# An antibody Fv against segregation/condensation protein A

A phenylalanine on a helix marked the site on the target, segregation/condensation protein A from Pseudomonadota. Around it lay other hydrophobic side chains, a glutamine and several acidic residues.

Target sequence: MITPNKVVPLSASVLGLMTHVLKAGPTPTQLADLFQQVGDKFESIDQFLLTLDVLFLLDRLTVDFSTERIVYAA

Starting Fv: VH: QVQLVQSGAEVKKPGASVKVSCKASGYTFADYPIHWVRQAPGQGLEWMGYIFAKLRLRKYNEKFKGKATMTSDTSASTAYMELSSLRSDDTAVYYCARGYSFKRWGLAYWGQGTTVTVSS VL: DIVMTQSPSTLSASVGDRVTITCKASQSISKKLAWYQQKPGKAPKLLISDASTLQSGVPSRFSGSGSGTEFTLTISSLQPDDFATYFCQQYYEDPYTFGQGTKLEIK

A model of the two together, with the target as the first chain:
Amino acid sequence: MITPNKVVPLSASVLGLMTHVLKAGPTPTQLADLFQQVGDKFESIDQFLLTLDVLFLLDRLTVDFSTERIVYAA
Amino acid sequence: QVQLVQSGAEVKKPGASVKVSCKASGYTFADYPIHWVRQAPGQGLEWMGYIFAKLRLRKYNEKFKGKATMTSDTSASTAYMELSSLRSDDTAVYYCARGYSFKRWGLAYWGQGTTVTVSS
Amino acid sequence: DIVMTQSPSTLSASVGDRVTITCKASQSISKKLAWYQQKPGKAPKLLISDASTLQSGVPSRFSGSGSGTEFTLTISSLQPDDFATYFCQQYYEDPYTFGQGTKLEIK
């Protein structure tokens, strides 16, 4: 389960970070593969997790931490 | 100062298991992956995998699936690697390591290594 | 798996020499390459990341270059402390493979 311990302020840069995650899809099905592909675009792990949470709220991406899998929306 | 301190040397018989620990200090343990690398006597380095506590990720080199199990205890800032069904060719020095920064995977911080010797 | 091939396997040189070690990848790895130094009985020490970025505390006589499939580590003026084994490692795709090592010996 993604649960940030600290609210990271949203900014125009978060929209750009979302684009990086969306551009990686729909091919990756494992969170580790997504992280390997786009992790270097982020300044912190909290920023990465926040970006995934935003994409989930927008119905663009689902992350299942129990299986470590991701599913892009069609 | 980032520091990784590993458990001491182990001598085991074939068929046993061993659990190597790697205690981290000087940073927030969960924010960075801990990698495991082995080096057999007189041989090169082999990447075994990493564990990334905050993402709940474990990534294994396929060669070591079934042999190695990586776990962590975030409250103790400690990573563990358990090797099962030990054989003589598991004799090696096992290192834990961390990348320089979140964004870079070059392994800047290394434990001192744990020698595991498997002999009959 | 991406195979990393280092050359030469062993290199003999004198203090003050300029030394070049080469690492070749079996496929393009962009600049996702690190160089390490290892002395007997010690853990590896990171020298270079991302092919050319010198790590803090590493002497400026060390430099790295390359992209794609061919990479070099250069020591511009060899010092007594530099006699060691050197490894490259790719982190472009798992497993994050190392080269077989280059032993740098005193002549």

Residues are numbered sequentially along each chain, not by an antibody scheme. Nothing was measured experimentally; all structures and binding effects were computed predictions.

Initially, heavy-chain CDR-H2 and CDR-H3 covered that phenylalanine, target Phe35, and nearby Ile45, while the light chain faced target Asp33, Gln36 and Asp40. Each mutant was built from and compared with the current lead, the best design up to that point.

## Heavy-chain Tyr50Val and Phe102Leu

Heavy-chain Tyr50 grazed target Ala32 and Phe35, while Phe102 in CDR-H3 lay against target Phe35, Phe42, Ser44 and Ile45. Once both rings became smaller aliphatic groups, binding was expected to decrease. No reliable pose emerged. Lost hydrophobic surface may have mattered, but neither mutation was isolated.

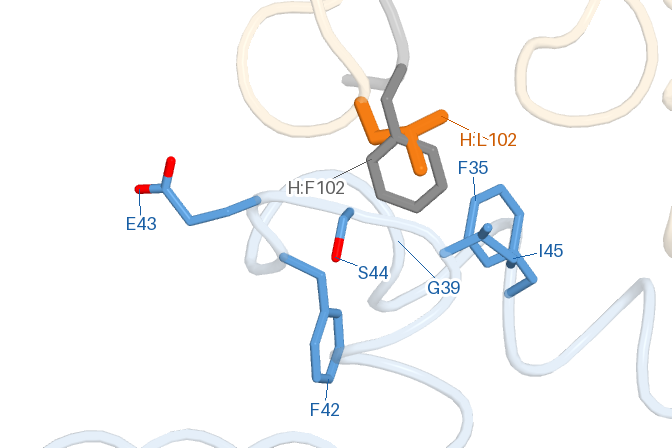
Heavy-chain Phe102Leu, with the old side chain gray, the new one orange and target residues, including Phe35 and Ile45, blue. These views use one predicted model apiece and draw its polar contacts as dashes; only those that persist from model to model count as bonds in the text.

## Light-chain Ser30Asp and Asp94Leu

Light-chain Ser30 had no stable target contact, and Asp94 in CDR-L3 sat near the like charge of target Asp33. This pair helped predicted binding, and the mutant became the current lead.

Light-chain Leu94 rested against target Gln36, while light-chain Asp30 remained unengaged. CDR-H3 also gained contact with target Glu43 and hydrogen bonds to Phe42 and Asp40. Replacing repulsion with packing was a plausible explanation, although the mutations were not separated.

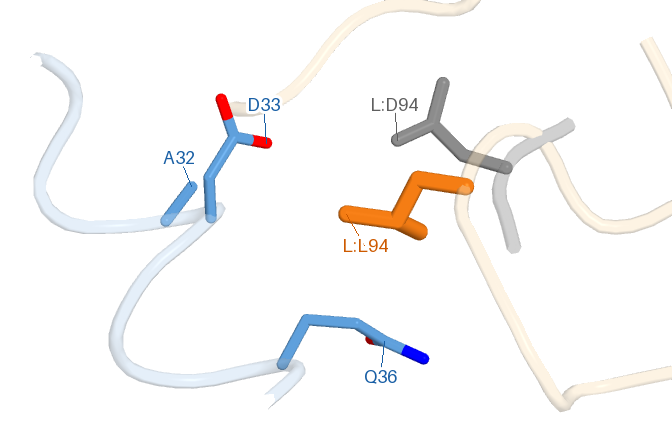
Light-chain Asp94Leu beside target Ala32, Asp33 and Gln36.

## Heavy-chain Leu55Arg and Lys103Leu

Heavy-chain Leu55 nestled among target Phe35, Ile45, Phe48 and Leu49. Heavy-chain Lys103 touched target Asp40 and hydrogen-bonded to the Phe42 backbone. Following these mutations, the Fv was predicted to bind far more weakly. It could not be placed with confidence. Burying a charge among hydrophobic residues probably hurt, as might losing the lysine's hydrogen bond.

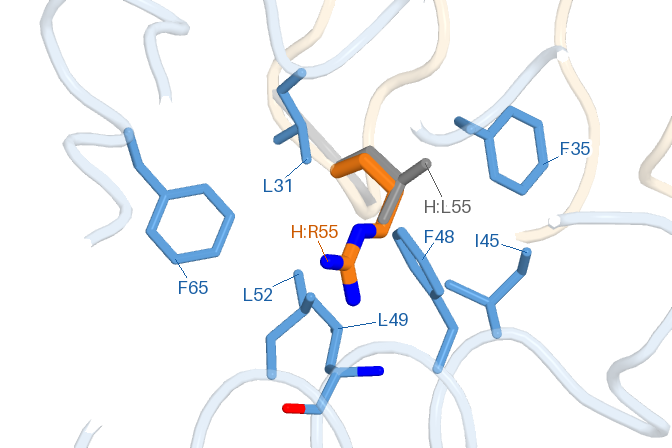
Heavy-chain Leu55Arg, overlaid on the earlier pose, with target Phe35, Ile45, Phe48 and Leu49.

## Light-chain Tyr96Glu

Light-chain Tyr96 both touched and hydrogen-bonded to target Gln36. The model suggested that glutamate here left affinity lower than before. The new geometry was uncertain, but the mutation presumably sacrificed aromatic packing while bringing negative charge toward an acidic surface.

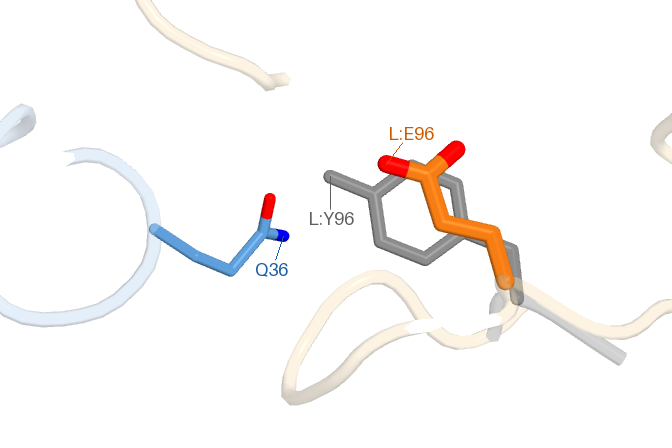
Light-chain Tyr96Glu beside target Gln36.

## Heavy-chain Arg56Ser and light-chain Leu94Met

Heavy-chain Arg56 brushed target Phe65 and Glu68, and light-chain Leu94 met target Gln36. The computed verdict on this mutant was a greatly impaired binder. With no dependable pose, the contacts did not explain so large a loss. Removing a positive charge or exchanging a branched side chain for a flexible one could have contributed.

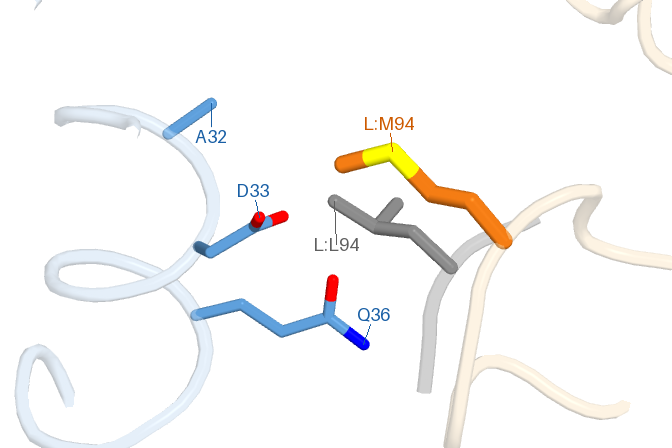
Light-chain Leu94Met near target Ala32, Asp33 and Gln36.

## Heavy-chain Phe52Leu and Leu55Met

Both CDR-H2 residues contacted target Phe35 and Ile45, with the leucine also reaching Phe48 and Leu49. With both replaced, binding was expected to stay about level, and the current lead was retained. The new side chains kept those partners, and methionine added target Leu31. This patch apparently tolerated different shapes that remained hydrophobic.

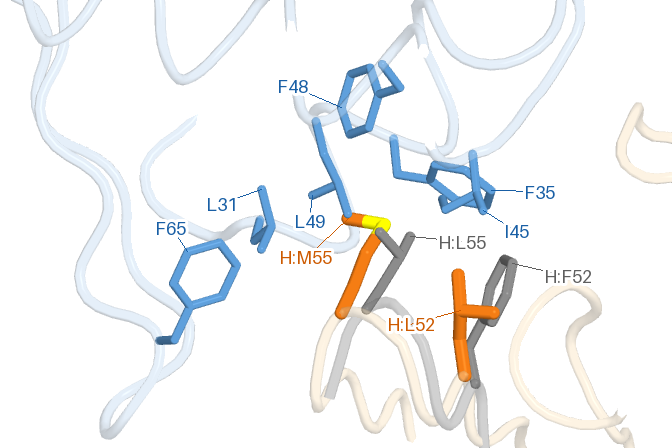
Heavy-chain Phe52Leu and Leu55Met with target Leu31, Phe35, Ile45 and Phe48.

## Heavy-chain Arg104Ser and light-chain Tyr96Trp

Heavy-chain Arg104 engaged target Asp40 through packing, a salt bridge and a backbone hydrogen bond. Light-chain Tyr96 held target Gln36. These mutations made little difference to predicted binding and were not carried forward.

Tryptophan preserved the packing and hydrogen bond to target Gln36. Serine made no lasting contact, and heavy-chain Lys59 lost its salt bridge to target Asp33. Either the larger ring compensated, or the lost interactions contributed little here.

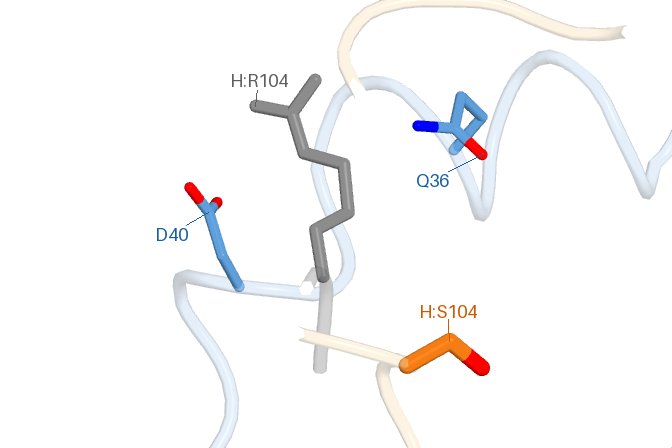
Heavy-chain Arg104Ser with target Gln36 and Asp40.

## Heavy-chain Lys103Asn and light-chain Lys32Asn

Heavy-chain Lys103 contacted target Asp40 and the Phe42 backbone, while light-chain Lys32 formed a salt bridge with the same aspartate. After both became asparagine, the Fv was predicted to bind more weakly. Its placement was unresolved, but removing these positive charges likely reduced attraction to the acidic rim.

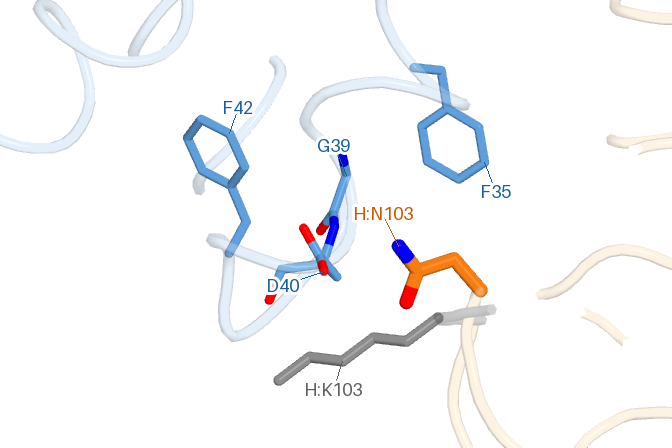
Heavy-chain Lys103Asn near target Asp40 and Phe42.

## Heavy-chain Phe52Lys and Leu57Glu

Heavy-chain Phe52 covered target Phe35 and Ile45, and heavy-chain Leu57 lay against target Leu31, Ala32 and Glu68. Modelling suggested that the pair left affinity far lower. No trustworthy pose resulted. Both mutations put charges on hydrophobic surface, where shedding water is costly, and the glutamate may also have repelled target Glu68.

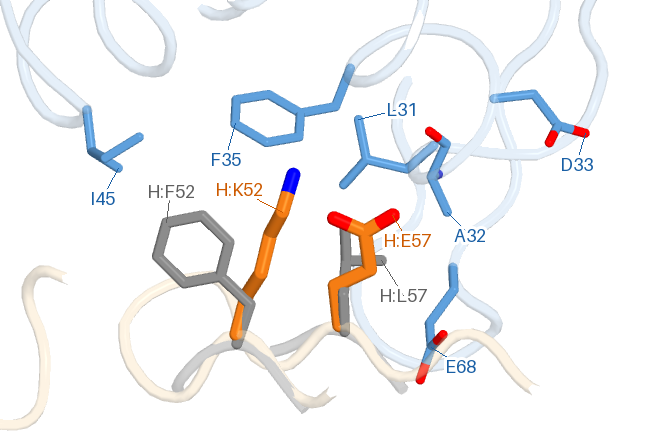
Heavy-chain Phe52Lys and Leu57Glu, overlaid on the earlier pose, with target Leu31, Phe35, Ile45 and Glu68.

## Heavy-chain Asp31Gly

In the current lead, Asp31 of CDR-H1 only skimmed target Ile45. The predicted verdict for glycine was an impaired binder. The pose was uncertain, and so marginal a contact hardly explained the loss. Glycine may have loosened the loop.

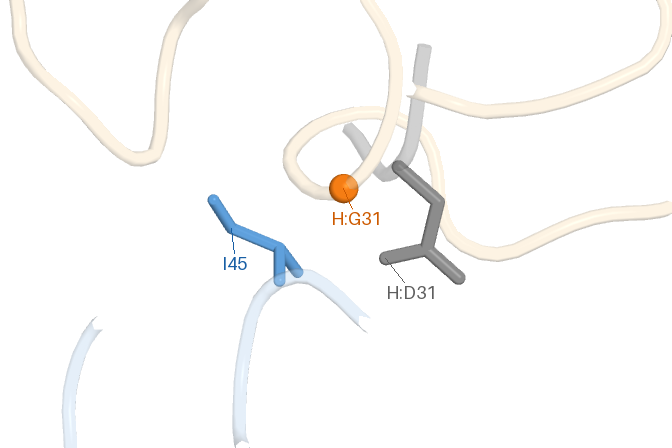
Heavy-chain Asp31Gly beside target Ile45.

## Heavy-chain Phe102His and light-chain Tyr96Pro

Heavy-chain Phe102 touched target Phe35, Glu43, Ser44 and Ile45, and light-chain Tyr96 hydrogen-bonded to target Gln36. Once both mutations were included, binding was expected to fall below that of the current lead.

Histidine kept target Phe35 and Ser44 and hydrogen-bonded to the Phe42 backbone, but lost Glu43 and Ile45. Proline made no stable contact, and heavy-chain Arg104 released target Asp40. The new hydrogen bond apparently could not offset these losses.

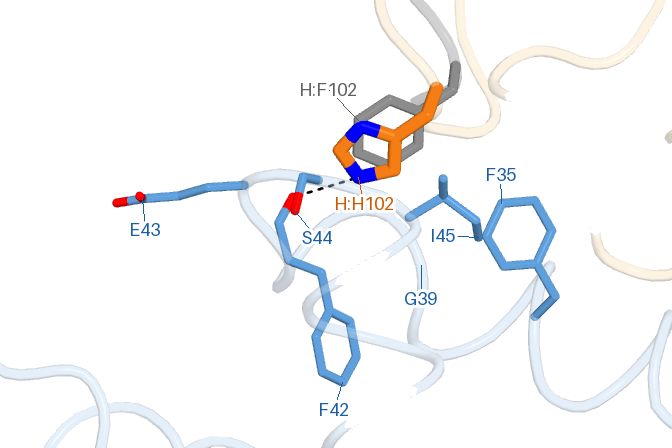
Heavy-chain Phe102His with target Phe35, Phe42, Ser44 and Ile45.

## Light-chain Leu94Ser

Light-chain Leu94 leaned on target Gln36. Shortening it to serine hurt predicted binding. Although no convincing pose was found, this single mutation suggested that leucine supplied useful nonpolar bulk, beyond merely lacking the original aspartate's charge.

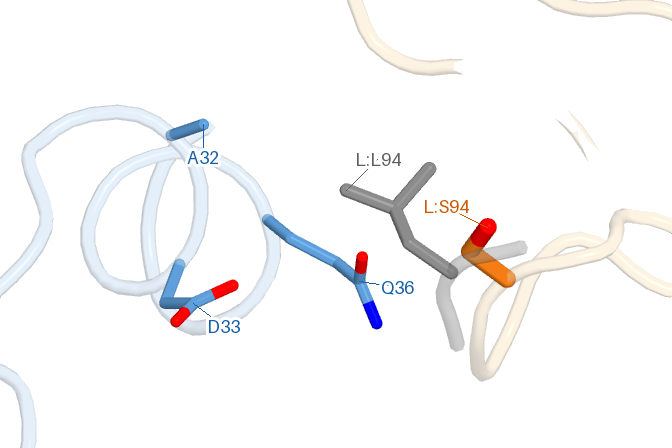
Light-chain Leu94Ser near target Ala32, Asp33 and Gln36.

## Heavy-chain Tyr100Arg and Phe102Ile

Heavy-chain Tyr100 had no persistent target partner, whereas heavy-chain Phe102 met target Phe35 and the stretch from Glu43 to Ile45. Following the mutations, the Fv was predicted to bind about as strongly as before, so the current lead stood.

Arginine stayed unengaged, and isoleucine contacted target Phe35, Phe42 and Ser44. Heavy-chain Lys103 traded its hydrogen bond to target Phe42 for a salt bridge with Glu43, while light-chain Tyr92 lost its backbone hydrogen bond to target Gln36. Gains and losses may have cancelled.

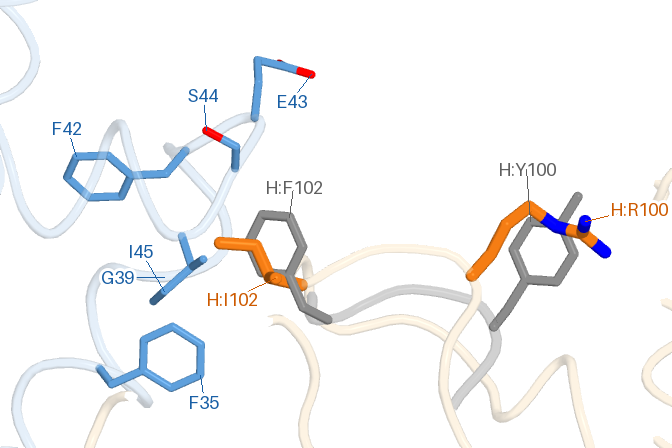
Heavy-chain Tyr100Arg and Phe102Ile with target Phe35, Phe42, Glu43 and Ser44.

## Heavy-chain Ala53Val and light-chain Tyr92Asp

Heavy-chain Ala53 made no consistent target contact, and light-chain Tyr92 hydrogen-bonded through its backbone to target Gln36. The model suggested that this pair left affinity higher, and the mutant became the current lead.

Valine remained unengaged, and aspartate kept the backbone bond. Heavy-chain Arg104 gained a hydrogen bond to the target Gln36 backbone, while heavy-chain Lys59 lost its salt bridge to target Asp33. These contacts did not clearly explain the gain, which may have reflected loop positioning.

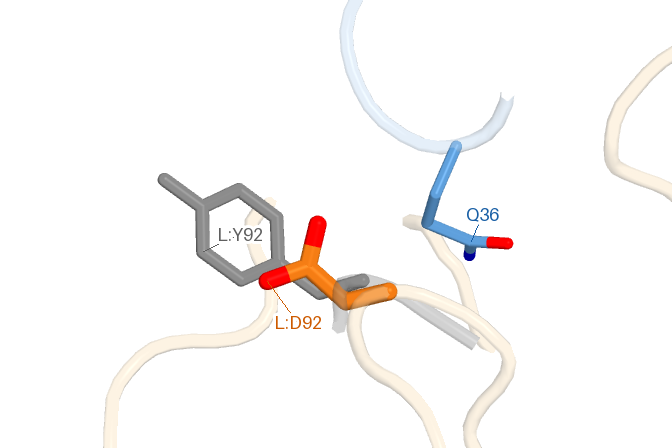
Light-chain Tyr92Asp beside target Gln36.

## Heavy-chain Arg104Gly

Heavy-chain Arg104 now touched and hydrogen-bonded to target Gln36 and Asp40, forming a salt bridge with the latter. For the glycine mutant, the computed verdict was a weaker binder.

Glycine held no steady contact, and light-chain Lys32 lost its salt bridge to target Asp40, although heavy-chain Lys103 and Trp105 gained contacts with target Gly39 and Asp40, respectively. Because serine had been tolerated in an earlier double mutant, glycine's flexibility or the changed background may have mattered alongside the lost charge.

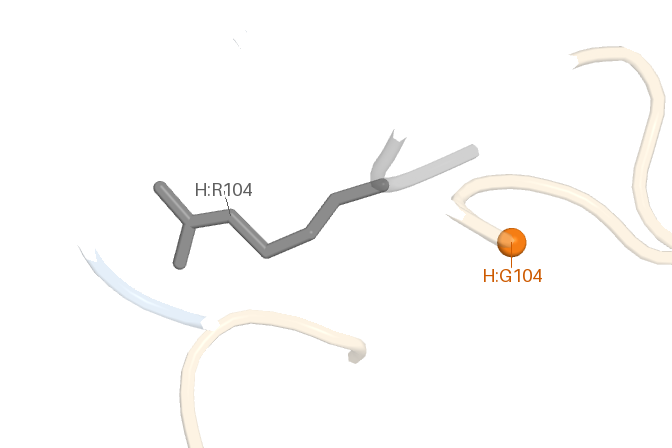
Heavy-chain Arg104Gly, with the earlier binder overlaid on the new pose and no target residue near enough to draw.

## Heavy-chain Phe102Met

Heavy-chain Phe102 lay against target Phe35, Phe42, Glu43, Ser44 and Ile45. Once methionine replaced it, binding was expected to increase greatly, and this mutant became the current lead.

Methionine kept the same partners. Neighbouring heavy-chain Lys103 left target Asp40, gave up its hydrogen bond to the Phe42 backbone, bonded to the Lys41 backbone and settled against Phe42 and Glu43. The flexible thioether side chain plausibly fitted this helix-and-loop surface better than a rigid ring.

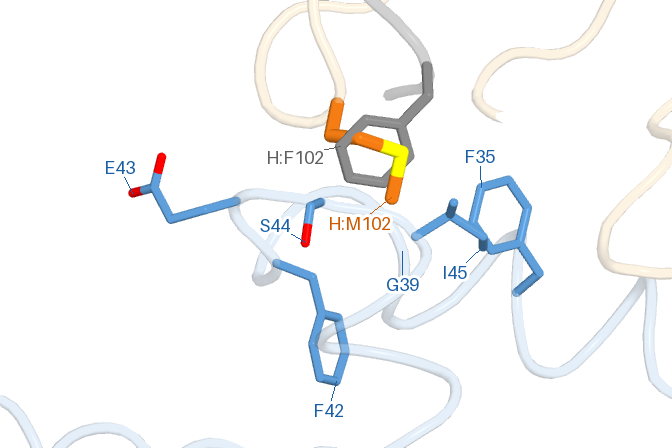
Heavy-chain Phe102Met with target Phe35, Phe42, Glu43, Ser44 and Ile45.

## The resulting design

The best design carried heavy-chain Ala53Val and Phe102Met with light-chain Ser30Asp, Tyr92Asp and Asp94Leu. It was predicted to bind far better than the starting Fv, with a confidently modelled interface.

Final Fv: VH: QVQLVQSGAEVKKPGASVKVSCKASGYTFADYPIHWVRQAPGQGLEWMGYIFVKLRLRKYNEKFKGKATMTSDTSASTAYMELSSLRSDDTAVYYCARGYSMKRWGLAYWGQGTTVTVSS VL: DIVMTQSPSTLSASVGDRVTITCKASQSIDKKLAWYQQKPGKAPKLLISDASTLQSGVPSRFSGSGSGTEFTLTISSLQPDDFATYFCQQYDELPYTFGQGTKLEIK

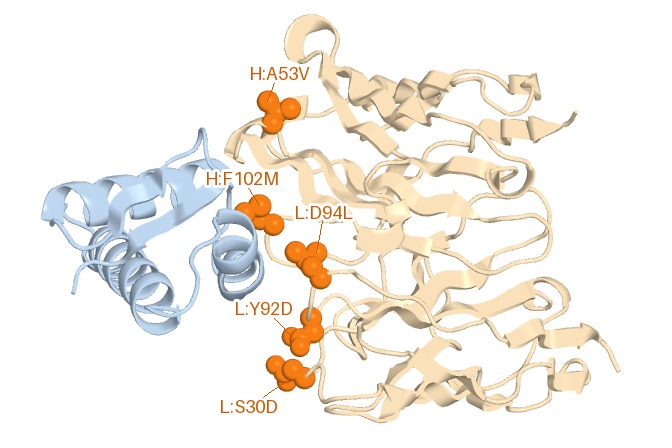
The whole final complex, with the target pale blue, the binder pale orange and the mutated side chains as orange spheres.

## What the target wanted

The predictions favored hydrophobic cover over target Phe35, Ile45 and their neighbours, supplied by heavy-chain positions 52, 55, 57, 102 and 105. Methionine at heavy-chain 102 was the clearest single gain. Around this core, they favored positive partners for the target's acids: heavy-chain Lys54 for Asp46, heavy-chain Lys103 for Glu43 and light-chain Lys32 for Asp40. Target Gln36 was best served by light-chain Leu94, a hydrogen-bonding aromatic at light-chain 96 and backbone bonds from CDR-L3.

Predicted binding suffered with glycine at heavy-chain 31 or 104, serine at light-chain 94 and glutamate at light-chain 96. Paired mutations also argued against charges at heavy-chain 52, 55 or 57, an acid facing target Asp33, removal of the lysines near target Asp40, and combining heavy-chain Arg56Ser with light-chain Leu94Met.